Nanobody substitutions against a MoaD/ThiS family protein

The starting design is a 124-residue nanobody with no reliably predicted position on its target, a MoaD/ThiS family protein from Caldilineaceae. All structures and binding effects here are estimated by computation, and only experiments could confirm them.

Target sequence: MQIPVRLSAALAQISGTPRLQVTVSDGATVADVIEALTALHPDLASRLQRAVPMVAGRHAAPGDRVNDGEEVAFLLPVAGGAR

Starting nanobody: QVQLQQSGGGLVQAGGSLRLSCAASGRTSSIYVIGWFRQAPGKEREFVGGIIWSKDIKTYADSVRGRFTISRDDAKATVYLQMNSLKPEDTAVYYCATNDVTNNPRVALGFDIWGQGTQVTVSS

Predicted structure:
Amino acid sequence: MQIPVRLSAALAQISGTPRLQVTVSDGATVADVIEALTALHPDLASRLQRAVPMVAGRHAAPGDRVNDGEEVAFLLPVAGGAR
Amino acid sequence: QVQLQQSGGGLVQAGGSLRLSCAASGRTSSIYVIGWFRQAPGKEREFVGGIIWSKDIKTYADSVRGRFTISRDDAKATVYLQMNSLKPEDTAVYYCATNDVTNNPRVALGFDIWGQGTQVTVSS
Repeated sequence: MQIPVRLSAALAQISGTPRLQVTVSDGATVADVIEALTALHPDLASRLQRAVPMVAGRHAAPGDRVNDGEEVAFLLPVAGGAR
Repeated sequence: QVQLQQSGGGLVQAGGSLRLSCAASGRTSSIYVIGWFRQAPGKEREFVGGIIWSKDIKTYADSVRGRFTISRDDAKATVYLQMNSLKPEDTAVYYCATNDVTNNPRVALGFDIWGQGTQVTVSS
């Protein structure tokens, strides 16, 4: 199944793109998406630990399952600073 | 320890297809992830896609979604990038890369083993 992933601006600067497509097997979880992102961009790991995962616009936990075509977003819970 | 040998690039007309290969040799049992990157003249290197070897999890940049597909051949320790519906903007040197899991990832902070690069040129 294919999962659209959206990254907040701070994460996107590290990954080089605000959007990714992750292909996973059935029964995959948010944690599997996080593993894919950190494996490809290890410098995201600490920030992804602090990020709030969202599935289809709702708060999710790493153990929550993902569904085909449902967007997974990662939002950073920091006060917005330009610097 | 691990070496990556690339092949398969070349010149193709827009709308065409190419398949790139990235063959790993040496201590290939330590491979966790293989990523594909590209760098066009005058631009920064950008992520194209990647695969977590053991779990067959694939990730693609949005710019190549639906056009590029990653696959692997375990027996040959080889990863392929199938590029379809190619556009002139896909013209770049393509690199595969890996991170040797026996290295300290915090010291390396990303991919530390790179293939030699393969030129892909898409003519209009």

Residues are numbered sequentially along each chain, without an antibody numbering scheme. Every substitution is in the nanobody, and each variant is made from, and compared with, the best design so far.

What does Y32→L, in CDR1, do to the starting design?

Result: Predicted binding is weaker. Leucine removes an aromatic ring and its hydroxyl, but neither version settles on the target, so contacts cannot explain the loss.

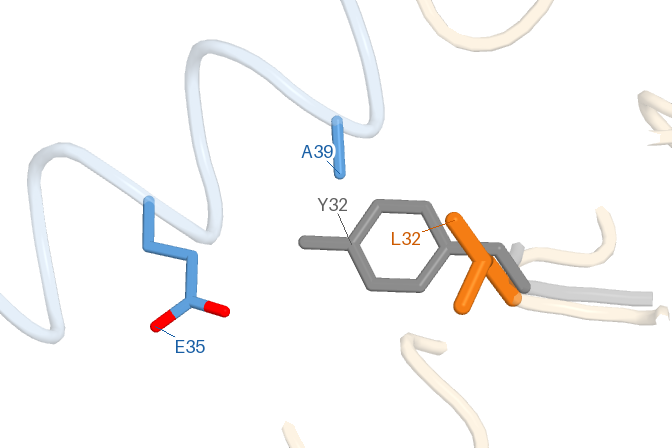
Y32→L near target E35 and A39, with the old side chain gray, the new one orange and target residues blue. In every panel, a dashed line is a polar contact in that particular model; a bond that most other predictions lack is treated as absent in the text.

How does G50→V/F111→Y, in CDR2 and CDR3, compare?

Result: The pair underperforms in silico. It adds a branched side chain at 50 and a hydroxyl at 111. Placement remains uncertain, and the two effects cannot be separated.

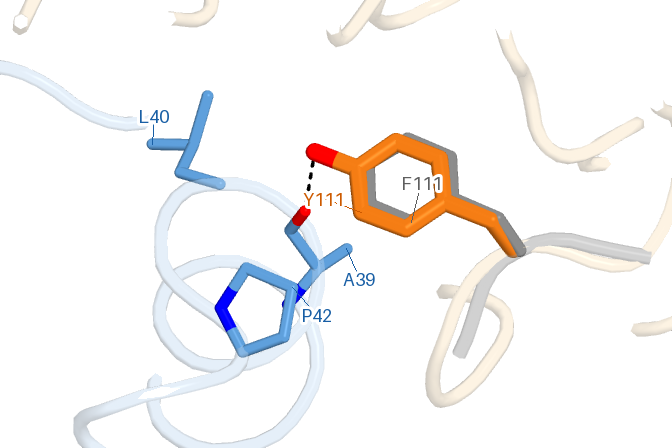
F111→Y with target A39, L40 and P42.

What happens with V33→N in CDR1?

Result: The predicted effect is negative. A polar amide replaces a hydrophobic group, with no dependable interface before or after to show why that matters.

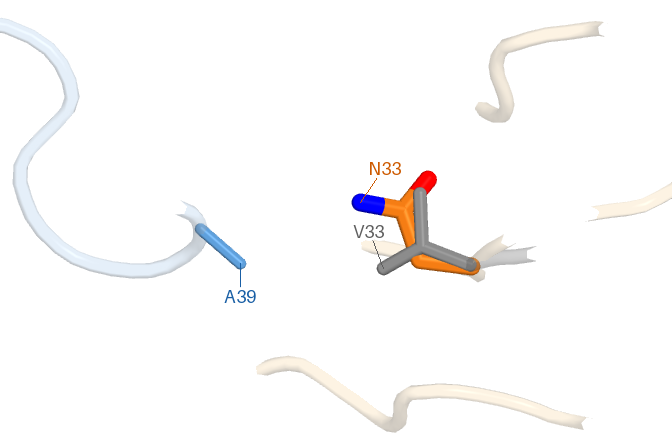
V33→N beside target A39.

How does Y32→F/G50→D fare?

Result: Predicted binding weakens. Position 32 loses its hydroxyl and position 50 gains a negative charge. Either could be responsible, and the binding arrangement is still unresolved.

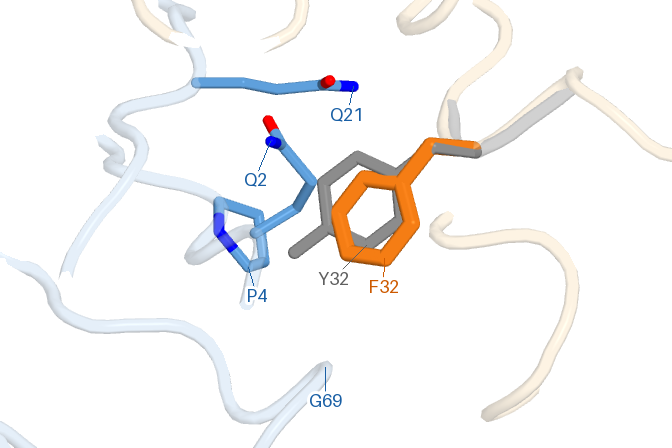
Y32→F with target Q2, P4, Q21 and G69.

What is the effect of I51→S/T59→F, both in CDR2?

Result: This variant underperforms in silico. One side chain becomes small and polar, the other large and aromatic, and there are no trustworthy contacts to interpret.

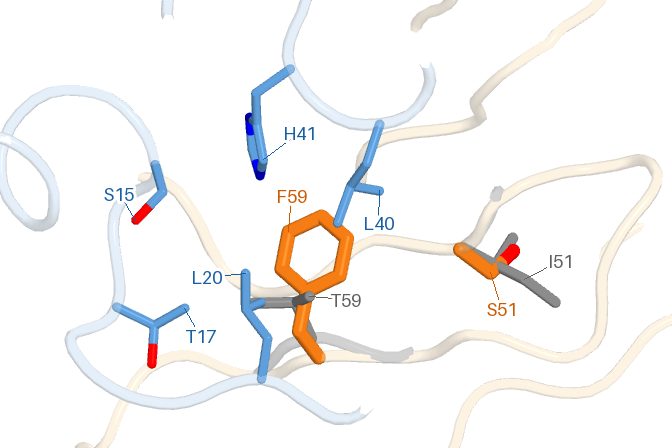
I51→S/T59→F with target S15, T17, L20, L40 and H41.

What follows from I52→E in CDR2?

Result: Predicted binding is weaker. Glutamate puts a charge in place of a hydrocarbon side chain, but with the nanobody still unplaced, the cause is unclear.

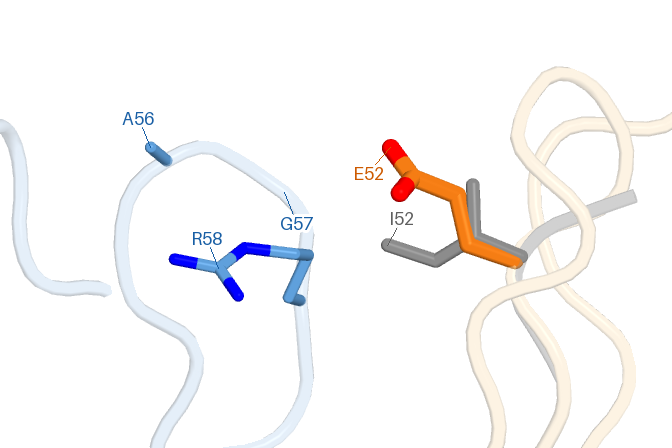
I52→E with target A56, G57 and R58.

How does T59→V compare?

Result: Predicted binding is much stronger, and this becomes the best design so far. The nanobody now takes a defined position, with V59 against target L20 and V22, on a strand, and L40, on a helix. Valine has nearly the shape of threonine, with a methyl in place of the hydroxyl. The likely benefit is that it fills this hydrophobic patch without burying an unpaired polar group.

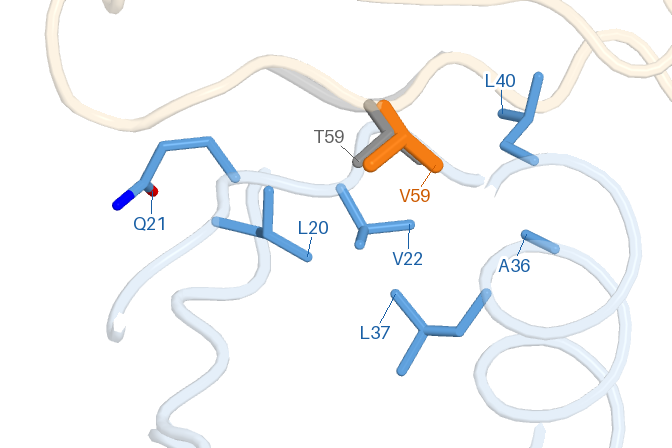
T59→V among target L20, V22, A36, L37 and L40.

With V59 carried forward, what does I34→M/G110→I, in CDR1 and CDR3, do?

Result: The predicted effect is negative. Before and after, nanobody position 34 only grazes target L40, and position 110 only grazes target P42. The new side chains gain no packing, and the contacts leave the decline unexplained.

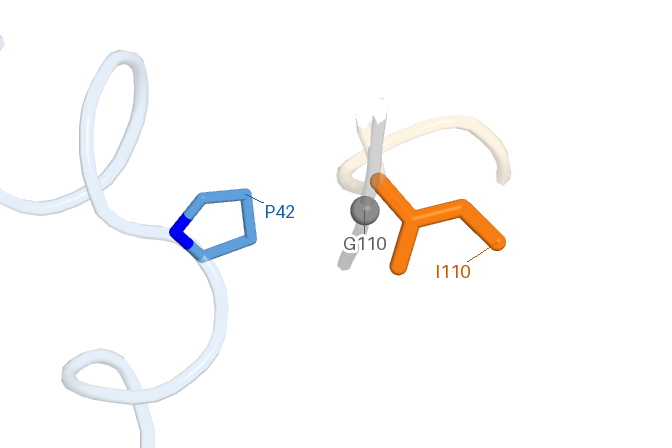
G110→I beside target P42.

What happens with V59→F?

Result: Predicted binding is far weaker, so valine stays. Its contacts with target L20, V22 and L40 give way to an uncertain placement. Phenylalanine is also hydrophobic, so the ring is probably too bulky for the space between strand and helix.

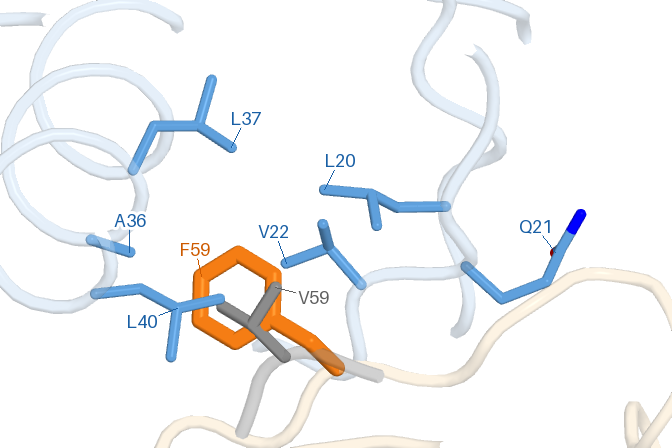
V59→F among target L20, V22, A36, L37 and L40.

How does I57→Y/A108→P, in CDR2 and CDR3, fare?

Result: It outperforms the best design so far in silico, and both substitutions are kept. Y57 retains the isoleucine's contacts with target V24, D32 and A36, reaches target S25, and hydrogen bonds to S25 and D32. Tyrosine suits such a mixed surface, offering a ring for packing and a hydroxyl for polar partners. P108, like the alanine, only brushes target P42.

Other contacts shift too. Nanobody I52 moves from target L40 to E35 and A39, and nanobody V59 gains target A36. Nanobody Y32 loses a hydrogen bond to target E35, and nanobody K55 loses a salt bridge to target D32. The tyrosine's new bonds are a plausible source of the gain, but proline may contribute by stiffening CDR3.

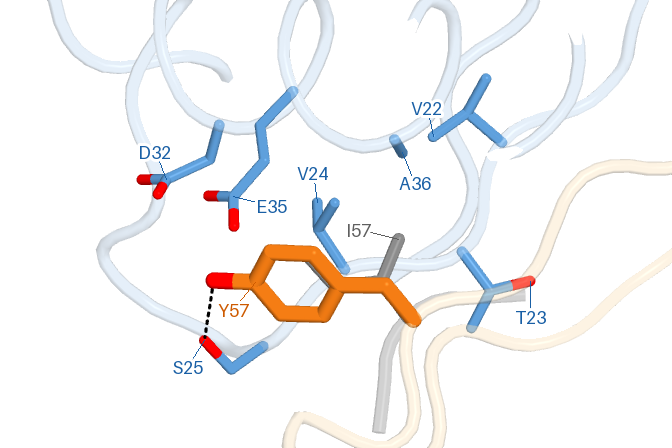
I57→Y with target V24, S25, D32, E35 and A36.

What is the effect of G50→K/F111→I?

Result: The predicted effect is strongly negative, and the nanobody loses its defined position. Previously G50 lay just within reach of target L40, and F111 rested against it. A long, charged lysine may crowd that leucine, or isoleucine may cover it less well than the ring.

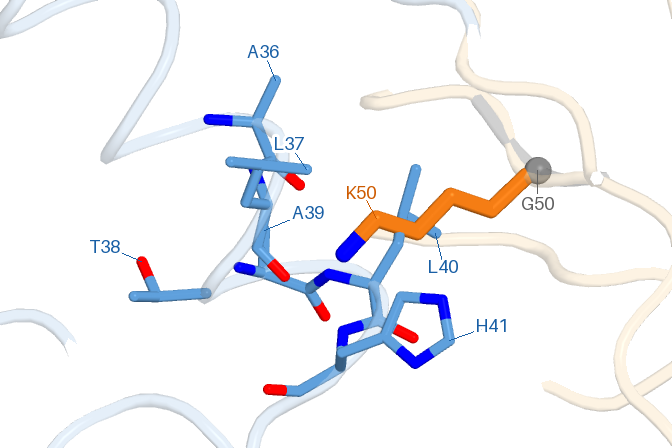
G50→K with target A36, A39, L40 and H41.

What does K55→V/Y57→Q, within CDR2, do?

Result: Predicted binding falls sharply, and no reliable arrangement remains. Nanobody K55 had a salt bridge to target E35, which valine cannot form. Glutamine can hydrogen bond, but lacks the ring that Y57 laid against target V24 and A36. Either loss could matter.

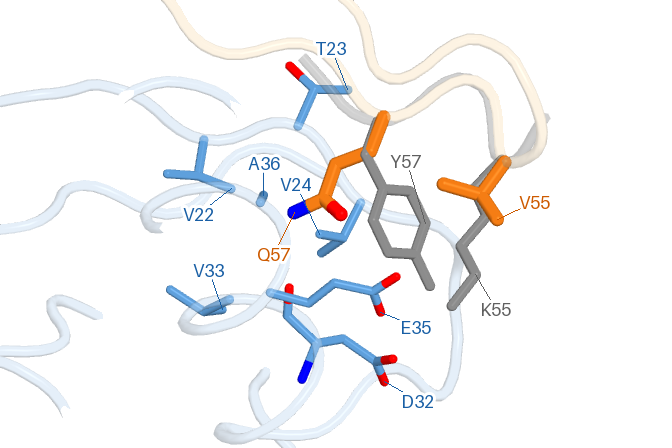
K55→V/Y57→Q with target V24, D32, E35 and A36.

How does D56→Y/F111→H, in CDR2 and CDR3, compare?

Result: The variant underperforms in silico. Y56, like the aspartate, hardly meets target T23. H111 makes no consistent target contact, whereas phenylalanine leaned on L40. Nanobody F47 also loses target L40, and Y57 loses its hydrogen bond to target S25. Poorer coverage of the leucine is a likely cause, though the histidine is not tested alone.

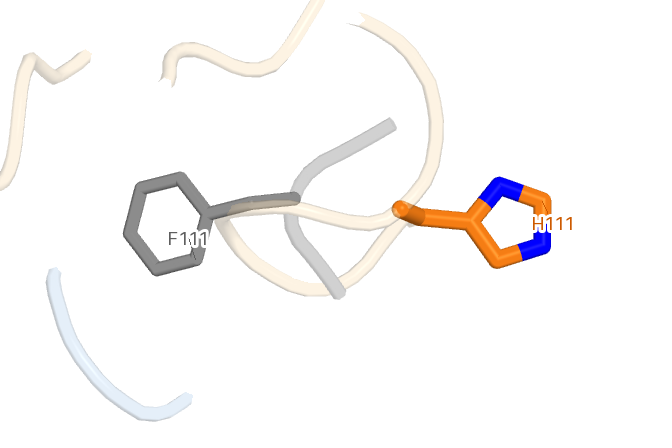
Close-up of F111→H in the nanobody.

What follows from V59→E?

Result: Predicted binding is much weaker. Valine sat among target L20, V22, A36 and L40, and with glutamate the complex is no longer well defined. Burying a charge among these nonpolar side chains is probably costly, consistent with valine's advantage over polar threonine.

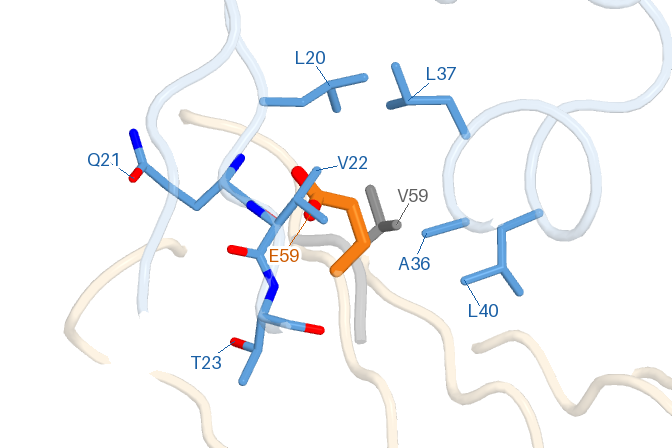
V59→E among target L20, V22, A36 and L40.

What happens with I52→V/F111→Y?

Result: The predicted effect is positive, and both substitutions are carried forward. The shorter V52 contacts target L40, where isoleucine contacted E35, A36 and A39. Y111 keeps its ring against target L40 and adds a hydrogen bond to that residue's backbone, although Y57 loses its bond to target S25.

Better engagement of L40 may explain the gain, but neither substitution can be credited alone. Y111 also appeared in an earlier, underperforming variant, which carried V50 and lacked V59, so its value may depend on its surroundings.

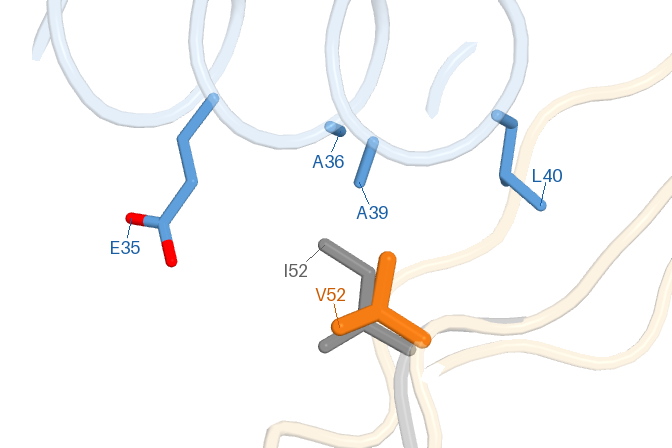
I52→V with target E35, A36, A39 and L40.

How does G50→S fare?

Result: Predicted binding is far weaker, so glycine stays. G50 made only marginal contact with target L40, yet serine leaves the nanobody without a dependable position. There may be no room for a side chain, or the backbone may need glycine's flexibility. Both readings fit the variants with valine, aspartate and lysine here, although those carried second substitutions.

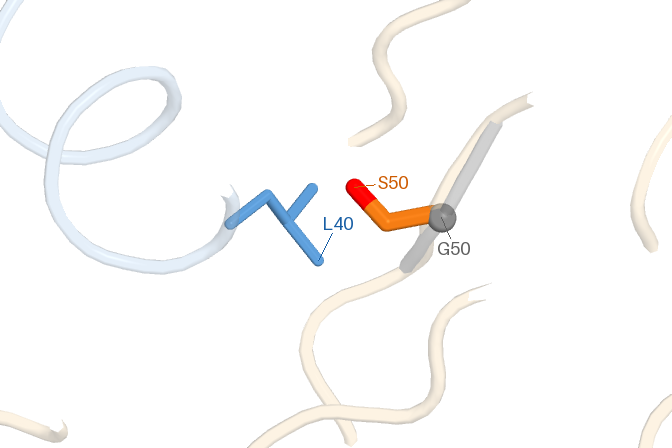
G50→S beside target L40.

The best design overall carries I52→V/I57→Y/T59→V/A108→P/F111→Y. Its predicted binding is much stronger than that of the starting design, and its interface is modelled with confidence.

Final nanobody: QVQLQQSGGGLVQAGGSLRLSCAASGRTSSIYVIGWFRQAPGKEREFVGGIVWSKDYKVYADSVRGRFTISRDDAKATVYLQMNSLKPEDTAVYYCATNDVTNNPRVPLGYDIWGQGTQVTVSS

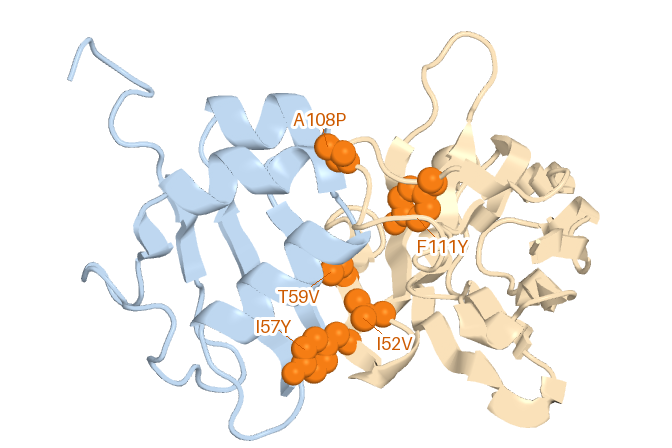
The final complex, with the target pale blue, the nanobody pale orange and the side chains that differ from the start as orange spheres.

For this target, the predictions favor covering the hydrophobic patch where the strand bearing L20 and V22 meets the helix bearing A36 and L40. The clearest preference is for a compact, nonpolar valine at nanobody position 59. Nanobody V33, F47, V52 and Y111 also surround target L40, with the tyrosine bonding to its backbone, while nanobody Y32 and V33 cover target A39.

Polar contacts border this patch. Nanobody K58, Y60 and D62 form backbone hydrogen bonds with target T23, Q21 and R19, respectively, much like paired strands, and nanobody R65 rests on target Q21. On the helix's acidic side, the favored design has lysine at 55 to pair with target E35, and tyrosine at 57 to pack and bond with target D32.

The predictions argue against a polar, charged or bulky residue at nanobody position 59 and against replacing G50. Less certainly, since these substitutions come in pairs, they discourage giving up K55 and Y57 or putting isoleucine or histidine at 111.